# A nanobody against the sulfur carrier protein ThiS

The target was ThiS from Brevibacterium sp. S111: MTRSASTPRAAHSPSIVLNGERRELTTSSALDLVAEVTGRQLHSDGTPADGGRLGIAVAVDGEVIRRGMWSDFTLSDGHTVDIVTAVQGG

The starting binder was a nanobody (VHH) of 122 residues: QVQLVESGGGVVQAGGSLRLSCAASGSTSGIIRMAWYRQAPGNVRRLVAAIRSADGRTNYEDSVRGRFTISRDNAENTVSLQMNSLKPEDTAIYYCNVIARDEDTDEPYTSWGQGTQVTVSS

Here is the predicted structure of the unmutated complex.
């Protein structure tokens, strides 16, 4: 078991790779991450509180997490997360 | 569903180049994003590069940025990974991955290829 005393950020700030870019993980669930990224308030089943549509897909480590399971999916240090939106025309 | 077939893997000396190809077939109109992952022995599968269908935006893992290029070519729903300046740490099984919407249910799903081995010798 190896600890790095010279990089306290790594010891105290879990990180993920979101859409190919590393960022600090500030939320615990996929639901909370989606809410943060989209700026939307979401019910626990992943539907927007304002009644609109949420046209996105979420995958972690290459596997789709169904919208109804976002609240139960715990994000961890090292997860690769894809959040992709629906095609805007075309 | 989308089916994926990778090709282009092999053995190459450090400093060399390889080009991987991934052909998608089946229900390809729903493809949202195509990507390459890799898995070295004893490690988890990790993202290498991705390209979005809507706008062609690309993303890369930091260790391959500037050396690898993901692109879609004019062959329908084919994605390629040009790998230059290869290093022994690039040795892995490379997998093609897609995120797509199911035509009937509109639910997102993923598919994986079977993988193609890339071995970089020093």
């Amino acid at each position: 078991m190896t600890r790095s005393a010279s990089t306290p950020r790594a010891a105290h700030s879990p990180s993920i790779v979101l859409n190919g870019e590393r960022r600090e993980l500030t939320t615990s669930s996929a639901l909370d991450l989606v809410a943060e990224v989209t700026g939307r308030q979401l019910h626990s089943d992943g539907t927007p509180a304002d009644g609109g549509r949420l046209g996105i897909a979420v995958a972690v480590d290459g596997e789709v997490i169904r919208r109804g399971m976002w609240s139960d999916f715990t994000l961890s240090d090292g997860h690769t997360v894809d959040i992709v939106t629906a095609v805007q025309g075309g | 569903q989308v089916q994926l077939v990778e090709s282009g893997g092999g053995v190459v000396q450090a400093g060399g180049s390889l080009r991987l190809s991934c052909a998608a077939s089946g229900s390809t109109s729903g493809i949202i994003r195509m990507a390459w992952y890799r898995q070295a022995p004893g490690n988890v599968r990790r993202l290498v590069a991705a390209i979005r269908s809507a706008d062609g935006r690309t993303n890369y893992e930091d260790s391959v940025r500037g050396r690898f290029t993901i692109s879609r070519d004019n062959a329908e729903n084919t994605v390629s990974l040009q790998m230059n300046s290869l290093k022994p740490e690039d040795t892995a099984i490379y997998y093609c991955n897609v995120i797509a919407r199911d035509e009937d249910t509109d639910e997102p799903y993923t598919s994986w290829g079977q993988g193609t081995q890339v071995t970089v010798s020093s």

The site lay across the target's strands, which presented the small or hydrophobic side chains of A57, A59 and V84 together with acidic D82. Beside them ran the target loop from D61 to V64, and basic R53 and R67 stood nearby. The nanobody met this surface with CDR1, CDR3, a little of CDR2 and several framework residues. Both chains are numbered sequentially, so binder positions do not follow a standard antibody scheme.

All structures and binding outcomes here came from computation, and none was measured. Each trial changed the binder and compared the result with the running best.

## CDR3 and the target's strands

Trial 1, I99V/D106A, was computed to be unfavorable relative to the starting design. In the binder's CDR3, I99 had packed against target A59 and D82, while D106 had formed a salt bridge with target R53. The variant could not be placed on the target with confidence, so its contacts were unknown. Valine has less reach than isoleucine and alanine has no charge, and either loss could have contributed.

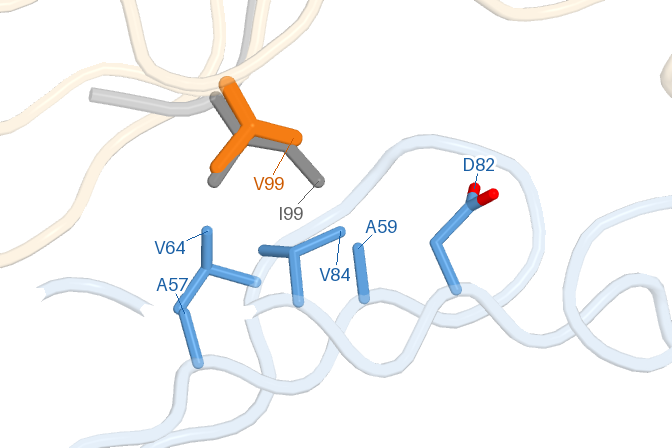
The I99V change near target A57, A59, V64, D82 and V84, with the old side chain in gray, the new one in orange and target residues in blue. These views use one predicted model apiece and draw its polar contacts as dashes; a bond that most other predictions lack is treated as absent in the text.

Trial 2, P108W, was predicted to be neutral and was not kept. The CDR3 proline had rested on target A57 and V64. Tryptophan preserved that packing, reached target A86 and made a hydrogen bond to the backbone of target I56, while binder N59 gained contact with target G20. There was room for a large ring, but the added contacts brought no evident advantage.

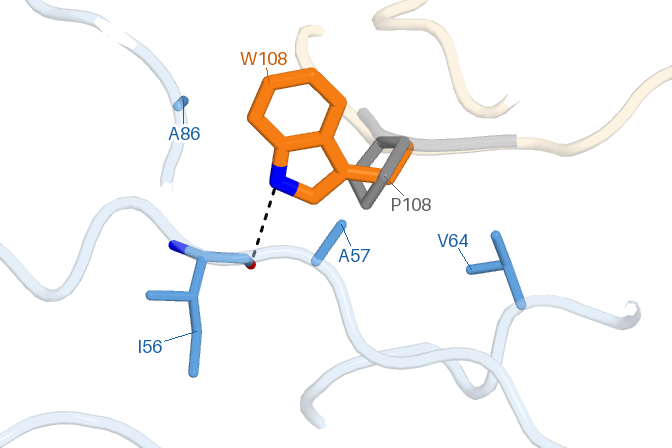
P108W with target I56, A57, V64 and A86.

Trial 3, P108S/Y109L, also ranked level with the starting design. Serine still touched target V64 but no longer A57, and position 109 only grazed V64 with either side chain. Elsewhere, binder I99 gained packing on V64 and binder R101 engaged target G55, while binder T110 lost its hydrogen bond to the backbone of target G62. Together with trial 2, this suggested that position 108 tolerated very different sizes.

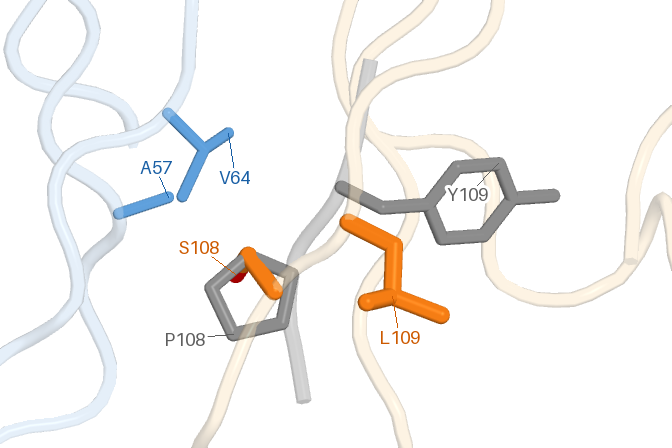
P108S/Y109L with target A57 and V64.

Trial 4, I99G/T110S, scored far below the starting design. Glycine removed the side chain that had covered target A59 and D82. Serine removed a methyl group from a threonine that had packed on target E63 and V64 and bonded to the G62 backbone. No reliable model of the complex emerged. An empty space at 99 was a plausible cause, although this trial alone could not separate the two changes.

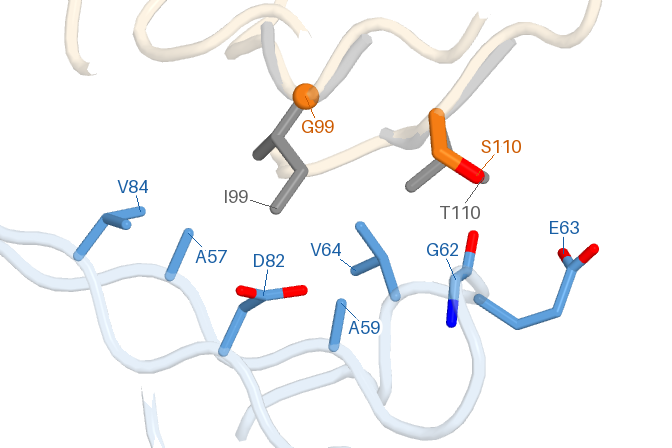
I99G/T110S laid onto the earlier design's pose, with target A57, A59, G62, E63, V64, D82 and V84.

Trial 5, R101N, made little difference to predicted binding and was set aside. This CDR3 arginine had only brushed target G55 and A86, and asparagine found no consistent partner. Binder I32 gained packing on target A86, and binder I99 on target V84. The long, charged side chain appeared to be dispensable.

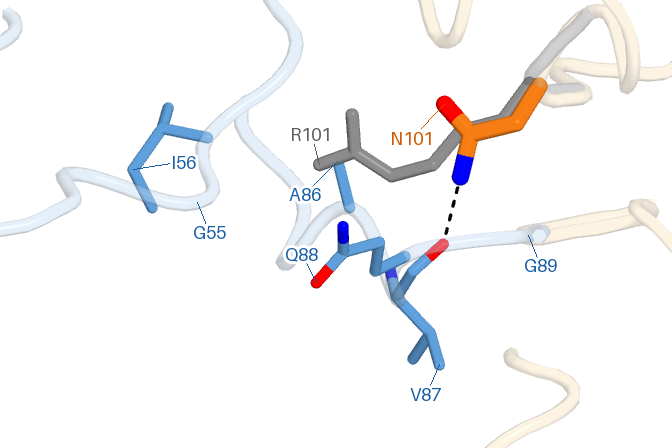
R101N with target G55, I56, A86, V87, Q88 and G89.

Trial 6, R101I, was predicted to strengthen binding and became the running best. Isoleucine made only a glancing contact with target A57, but the binder shifted on the target. Binder I32 gained packing on A86, and binder T110 lost its bond to the G62 backbone. Removing the charge seemed an insufficient explanation, because asparagine had done that too. A branched hydrophobic residue may have helped the loop settle against the nonpolar surface, though its direct contacts did not account for the gain.

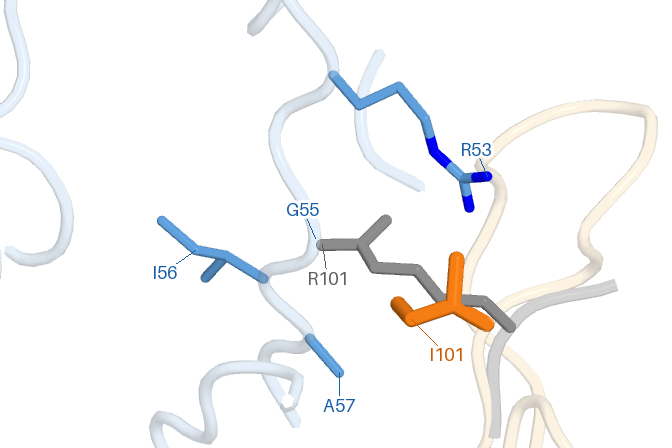
R101I with target R53, G55, I56 and A57, the old binder laid onto the new pose.

## CDR1 and the CDR3 loop

Trial 7, I32L, ranked about the same as the running best and was not adopted. In CDR1, isoleucine had packed on target V84 and A86, and leucine added T85. Moving the branch farther from the backbone spread the contact along the target strand, without a computed benefit in this design.

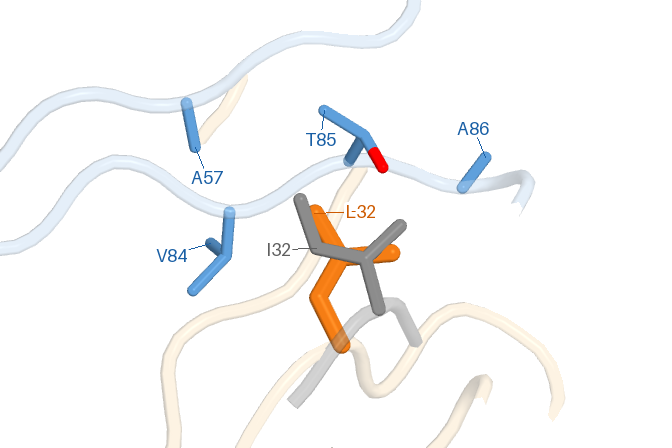
I32L with target A57, V84, T85 and A86.

Trial 8, T110S, was computed to be neutral. The CDR3 threonine had packed on target V64, whereas serine made a hydrogen bond to the backbone of target G62, apparently an even exchange. That serine was tolerated alone pointed toward I99G as the likelier cause of the loss in trial 4, although the pose had since shifted.

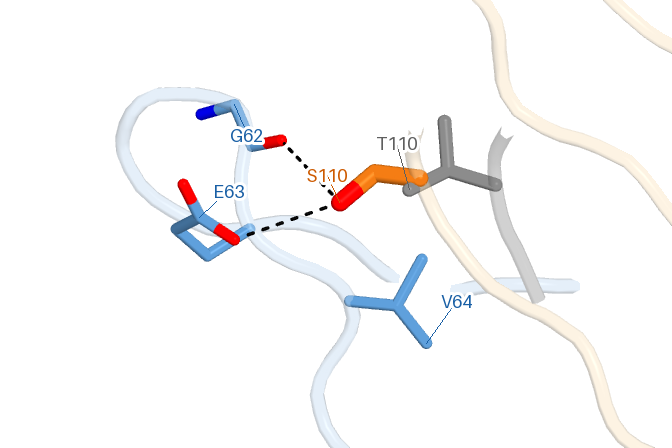
T110S with target G62, E63 and V64.

Trial 9, R33G/E107Y, was predicted to be strongly deleterious. R33 in CDR1 had formed a salt bridge with target D82 and lain against V84, while E107 in CDR3 had paired with target R67. The changes removed both charges, leaving no side chain at 33 and a bulky ring at 107. The variant's placement was too uncertain to interpret, and the loss could not be assigned to either change.

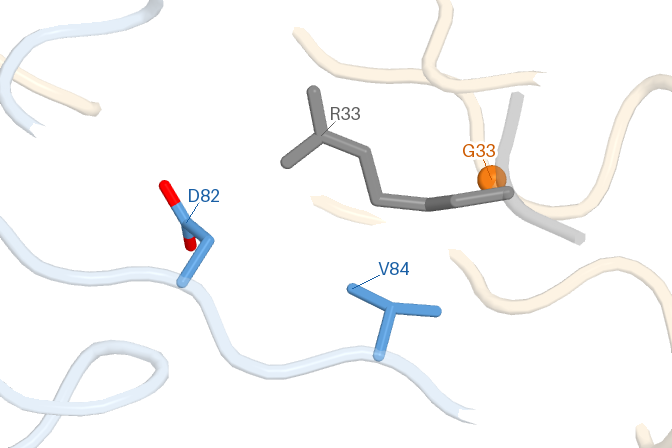
R33G with target D82 and V84.

Trial 10, T110V, ranked lower than the running best. Threonine had packed on target V64, but valine barely reached G62, E63 and V64. The two side chains are similar in shape, with a methyl group in valine where threonine has a hydroxyl. Given that serine had been tolerated, a branched and wholly nonpolar group probably suited this spot poorly, next to the target loop's polar backbone.

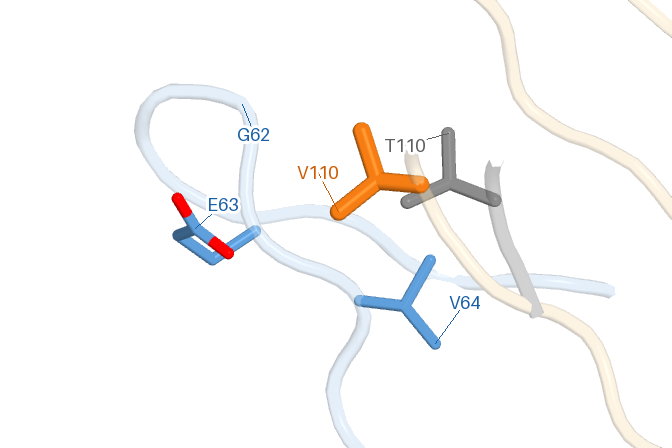
T110V with target G62, E63 and V64.

Trial 11, I99F/D106Y, scored on a par with the running best, which was retained. In the current pose I99 had only lightly touched target A57, A59 and V84, and phenylalanine packed on these and on D82. Tyrosine gave up the salt bridge to target R53 and lay against target Q88 and G89 instead. The binder moved, so that its Y37 engaged target D61 and G62 and its R33 packed on D82. In exchange, binder I32, R33 and A54 lost packing on target A86, V84 and V87, respectively. Gains and losses appeared to cancel.

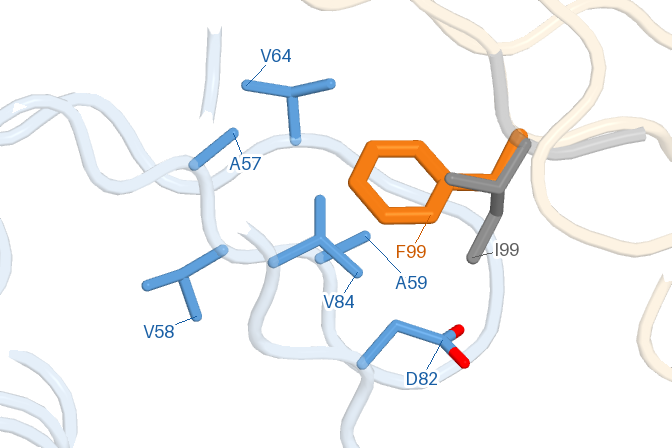
I99F with target A57, V58, A59, V64, D82 and V84, the old binder laid onto the new pose.

## The CDR2 side of the interface

Trial 12, R57H, left predicted binding essentially unchanged. Neither arginine nor histidine at this CDR2 position held a lasting contact with the target, which probably explained the indifference to size and charge. The arginine stayed.

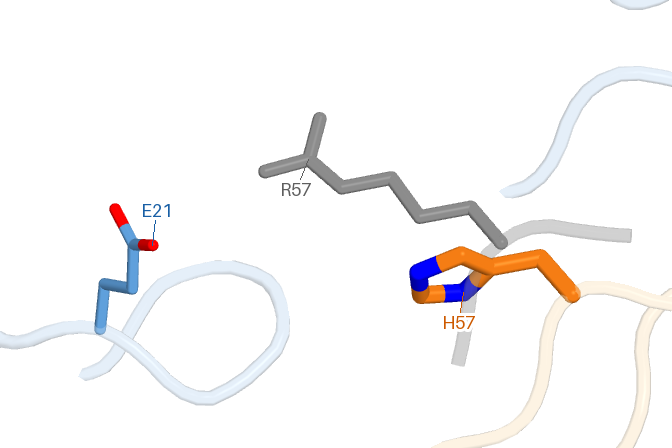
R57H with target E21.

Trial 13, A54L/T105V, was predicted to weaken binding. The CDR2 alanine had packed on target V87, whereas leucine merely skimmed Q88. Position 105 in CDR3 had no stable target contact before or after, and binder Y37 gained a hydrogen bond to the target G62 backbone. Leucine may have been too large to sit where alanine had, but an effect of valine on the shape of CDR3 could not be excluded.

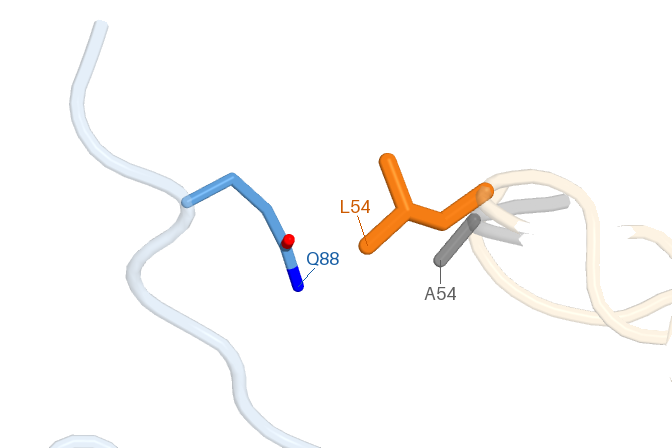
A54L with target Q88, the old binder laid onto the new pose.

## Around target V84 and R53

Trial 14, R33Q/T110G, scored far above the running best and replaced it. Glutamine kept the packing on target V84 but gave up the salt bridge with D82. Glycine reduced the packing on target V64 to a faint touch. These reduced contacts did not explain so large a gain. Glutamine may have fitted the strand more easily than arginine, or glycine may have let CDR3 relax beside the target loop. Neither change was tested alone, so the credit belonged to the pair.

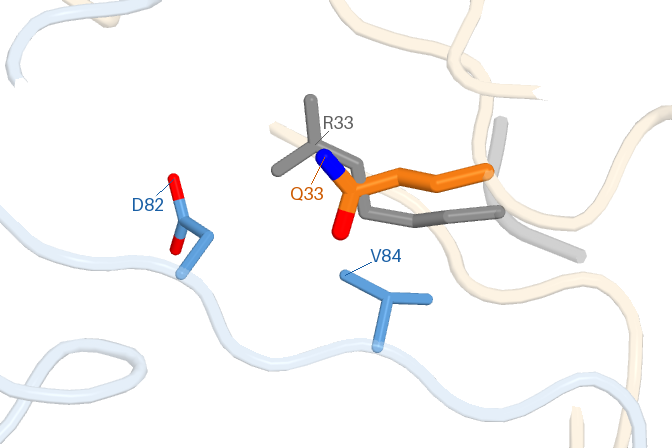
R33Q with target D82 and V84.

Trial 15, I32L, was computed to be favorable on this new background and was carried forward. As in trial 7, leucine added target T85 to the packing on V84 and A86. This time the binder's framework also gained contacts: Y37 packed on target D61 and bonded to the G62 backbone, and L47 packed on target T80. The value of leucine thus depended on context, perhaps because R33Q/T110G allowed the surrounding residues to seat more closely.

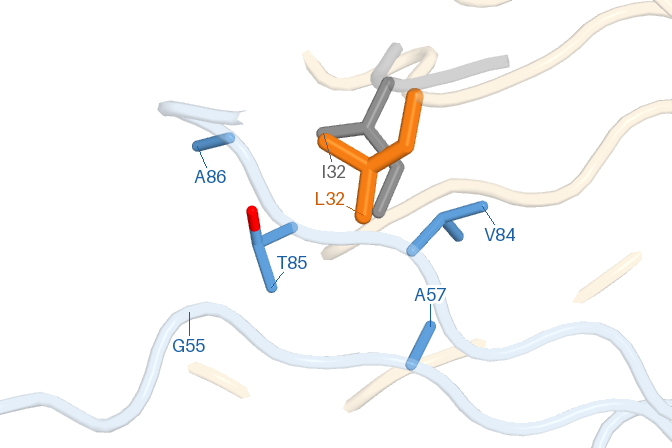
I32L with target G55, A57, V84, T85 and A86.

Trial 16, R52Y/D106N, ranked far lower and was discarded. In CDR2, tyrosine kept the arginine's packing on target V84 and added a hydrogen bond to D82. In CDR3, D106 had by now formed salt bridges with target R53 and R67 and hydrogen bonds to the backbone of L54 and G55, whereas asparagine scarcely touched R53. Binder I99, I101 and E103 also lost contacts with target D82, G55 and R53, respectively. Removing the negative charge from between two arginines was the likelier cause, although R52Y was not tested separately.

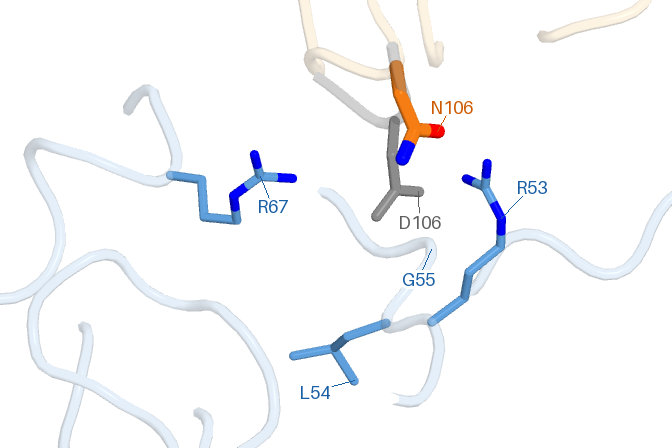
D106N with target R53, L54, G55 and R67.

## The resulting design

The best design overall came from trial 15 and carried I32L/R33Q/R101I/T110G. It ranked far above the starting design, and its interface was predicted with confidence.

Its sequence was: QVQLVESGGGVVQAGGSLRLSCAASGSTSGILQMAWYRQAPGNVRRLVAAIRSADGRTNYEDSVRGRFTISRDNAENTVSLQMNSLKPEDTAIYYCNVIAIDEDTDEPYGSWGQGTQVTVSS

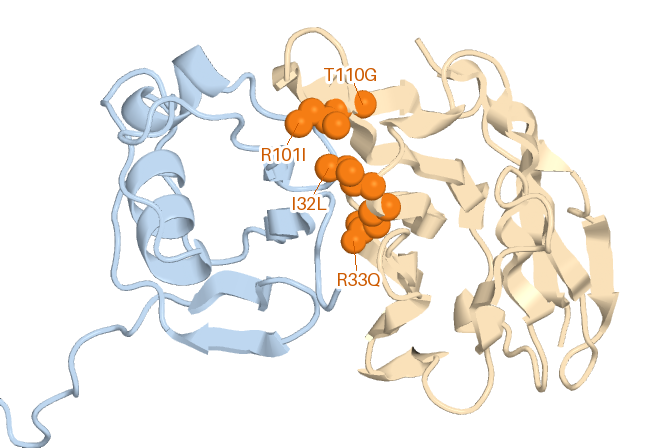
The whole final complex, with the target in pale blue, the binder in pale orange and the side chains that differ from the start as orange spheres.

## What ThiS wants from a binder

The predictions favored hydrophobic cover over the target's strands. Binder L32 lay along target V84 to A86, and binder I99 covered target A59, V64, D82 and V84. Position 99 accepted phenylalanine alongside D106Y, but both variants that shrank it scored lower, each with a second change present. At 101, beside target G55, isoleucine was preferred to arginine or asparagine.

The polar parts of the site favored specific partners. Binder D106 paired with target R53 and R67, and no variant lacking it ranked higher. Binder Q33, favored together with G110, packed on V84 and formed a hydrogen bond with target D82 in the final model, so a salt bridge there was not required. The target loop from D61 to E63 was held by binder Y37, R45, N97 and W112, none of which was varied.

Positions 57 and 108 tolerated the substitutions tried. The predictions argued against valine at 110 and, less certainly because the changes came in pairs, against a small residue at 99, alanine or asparagine at 106, leucine at 54, and glycine at 33 with tyrosine at 107.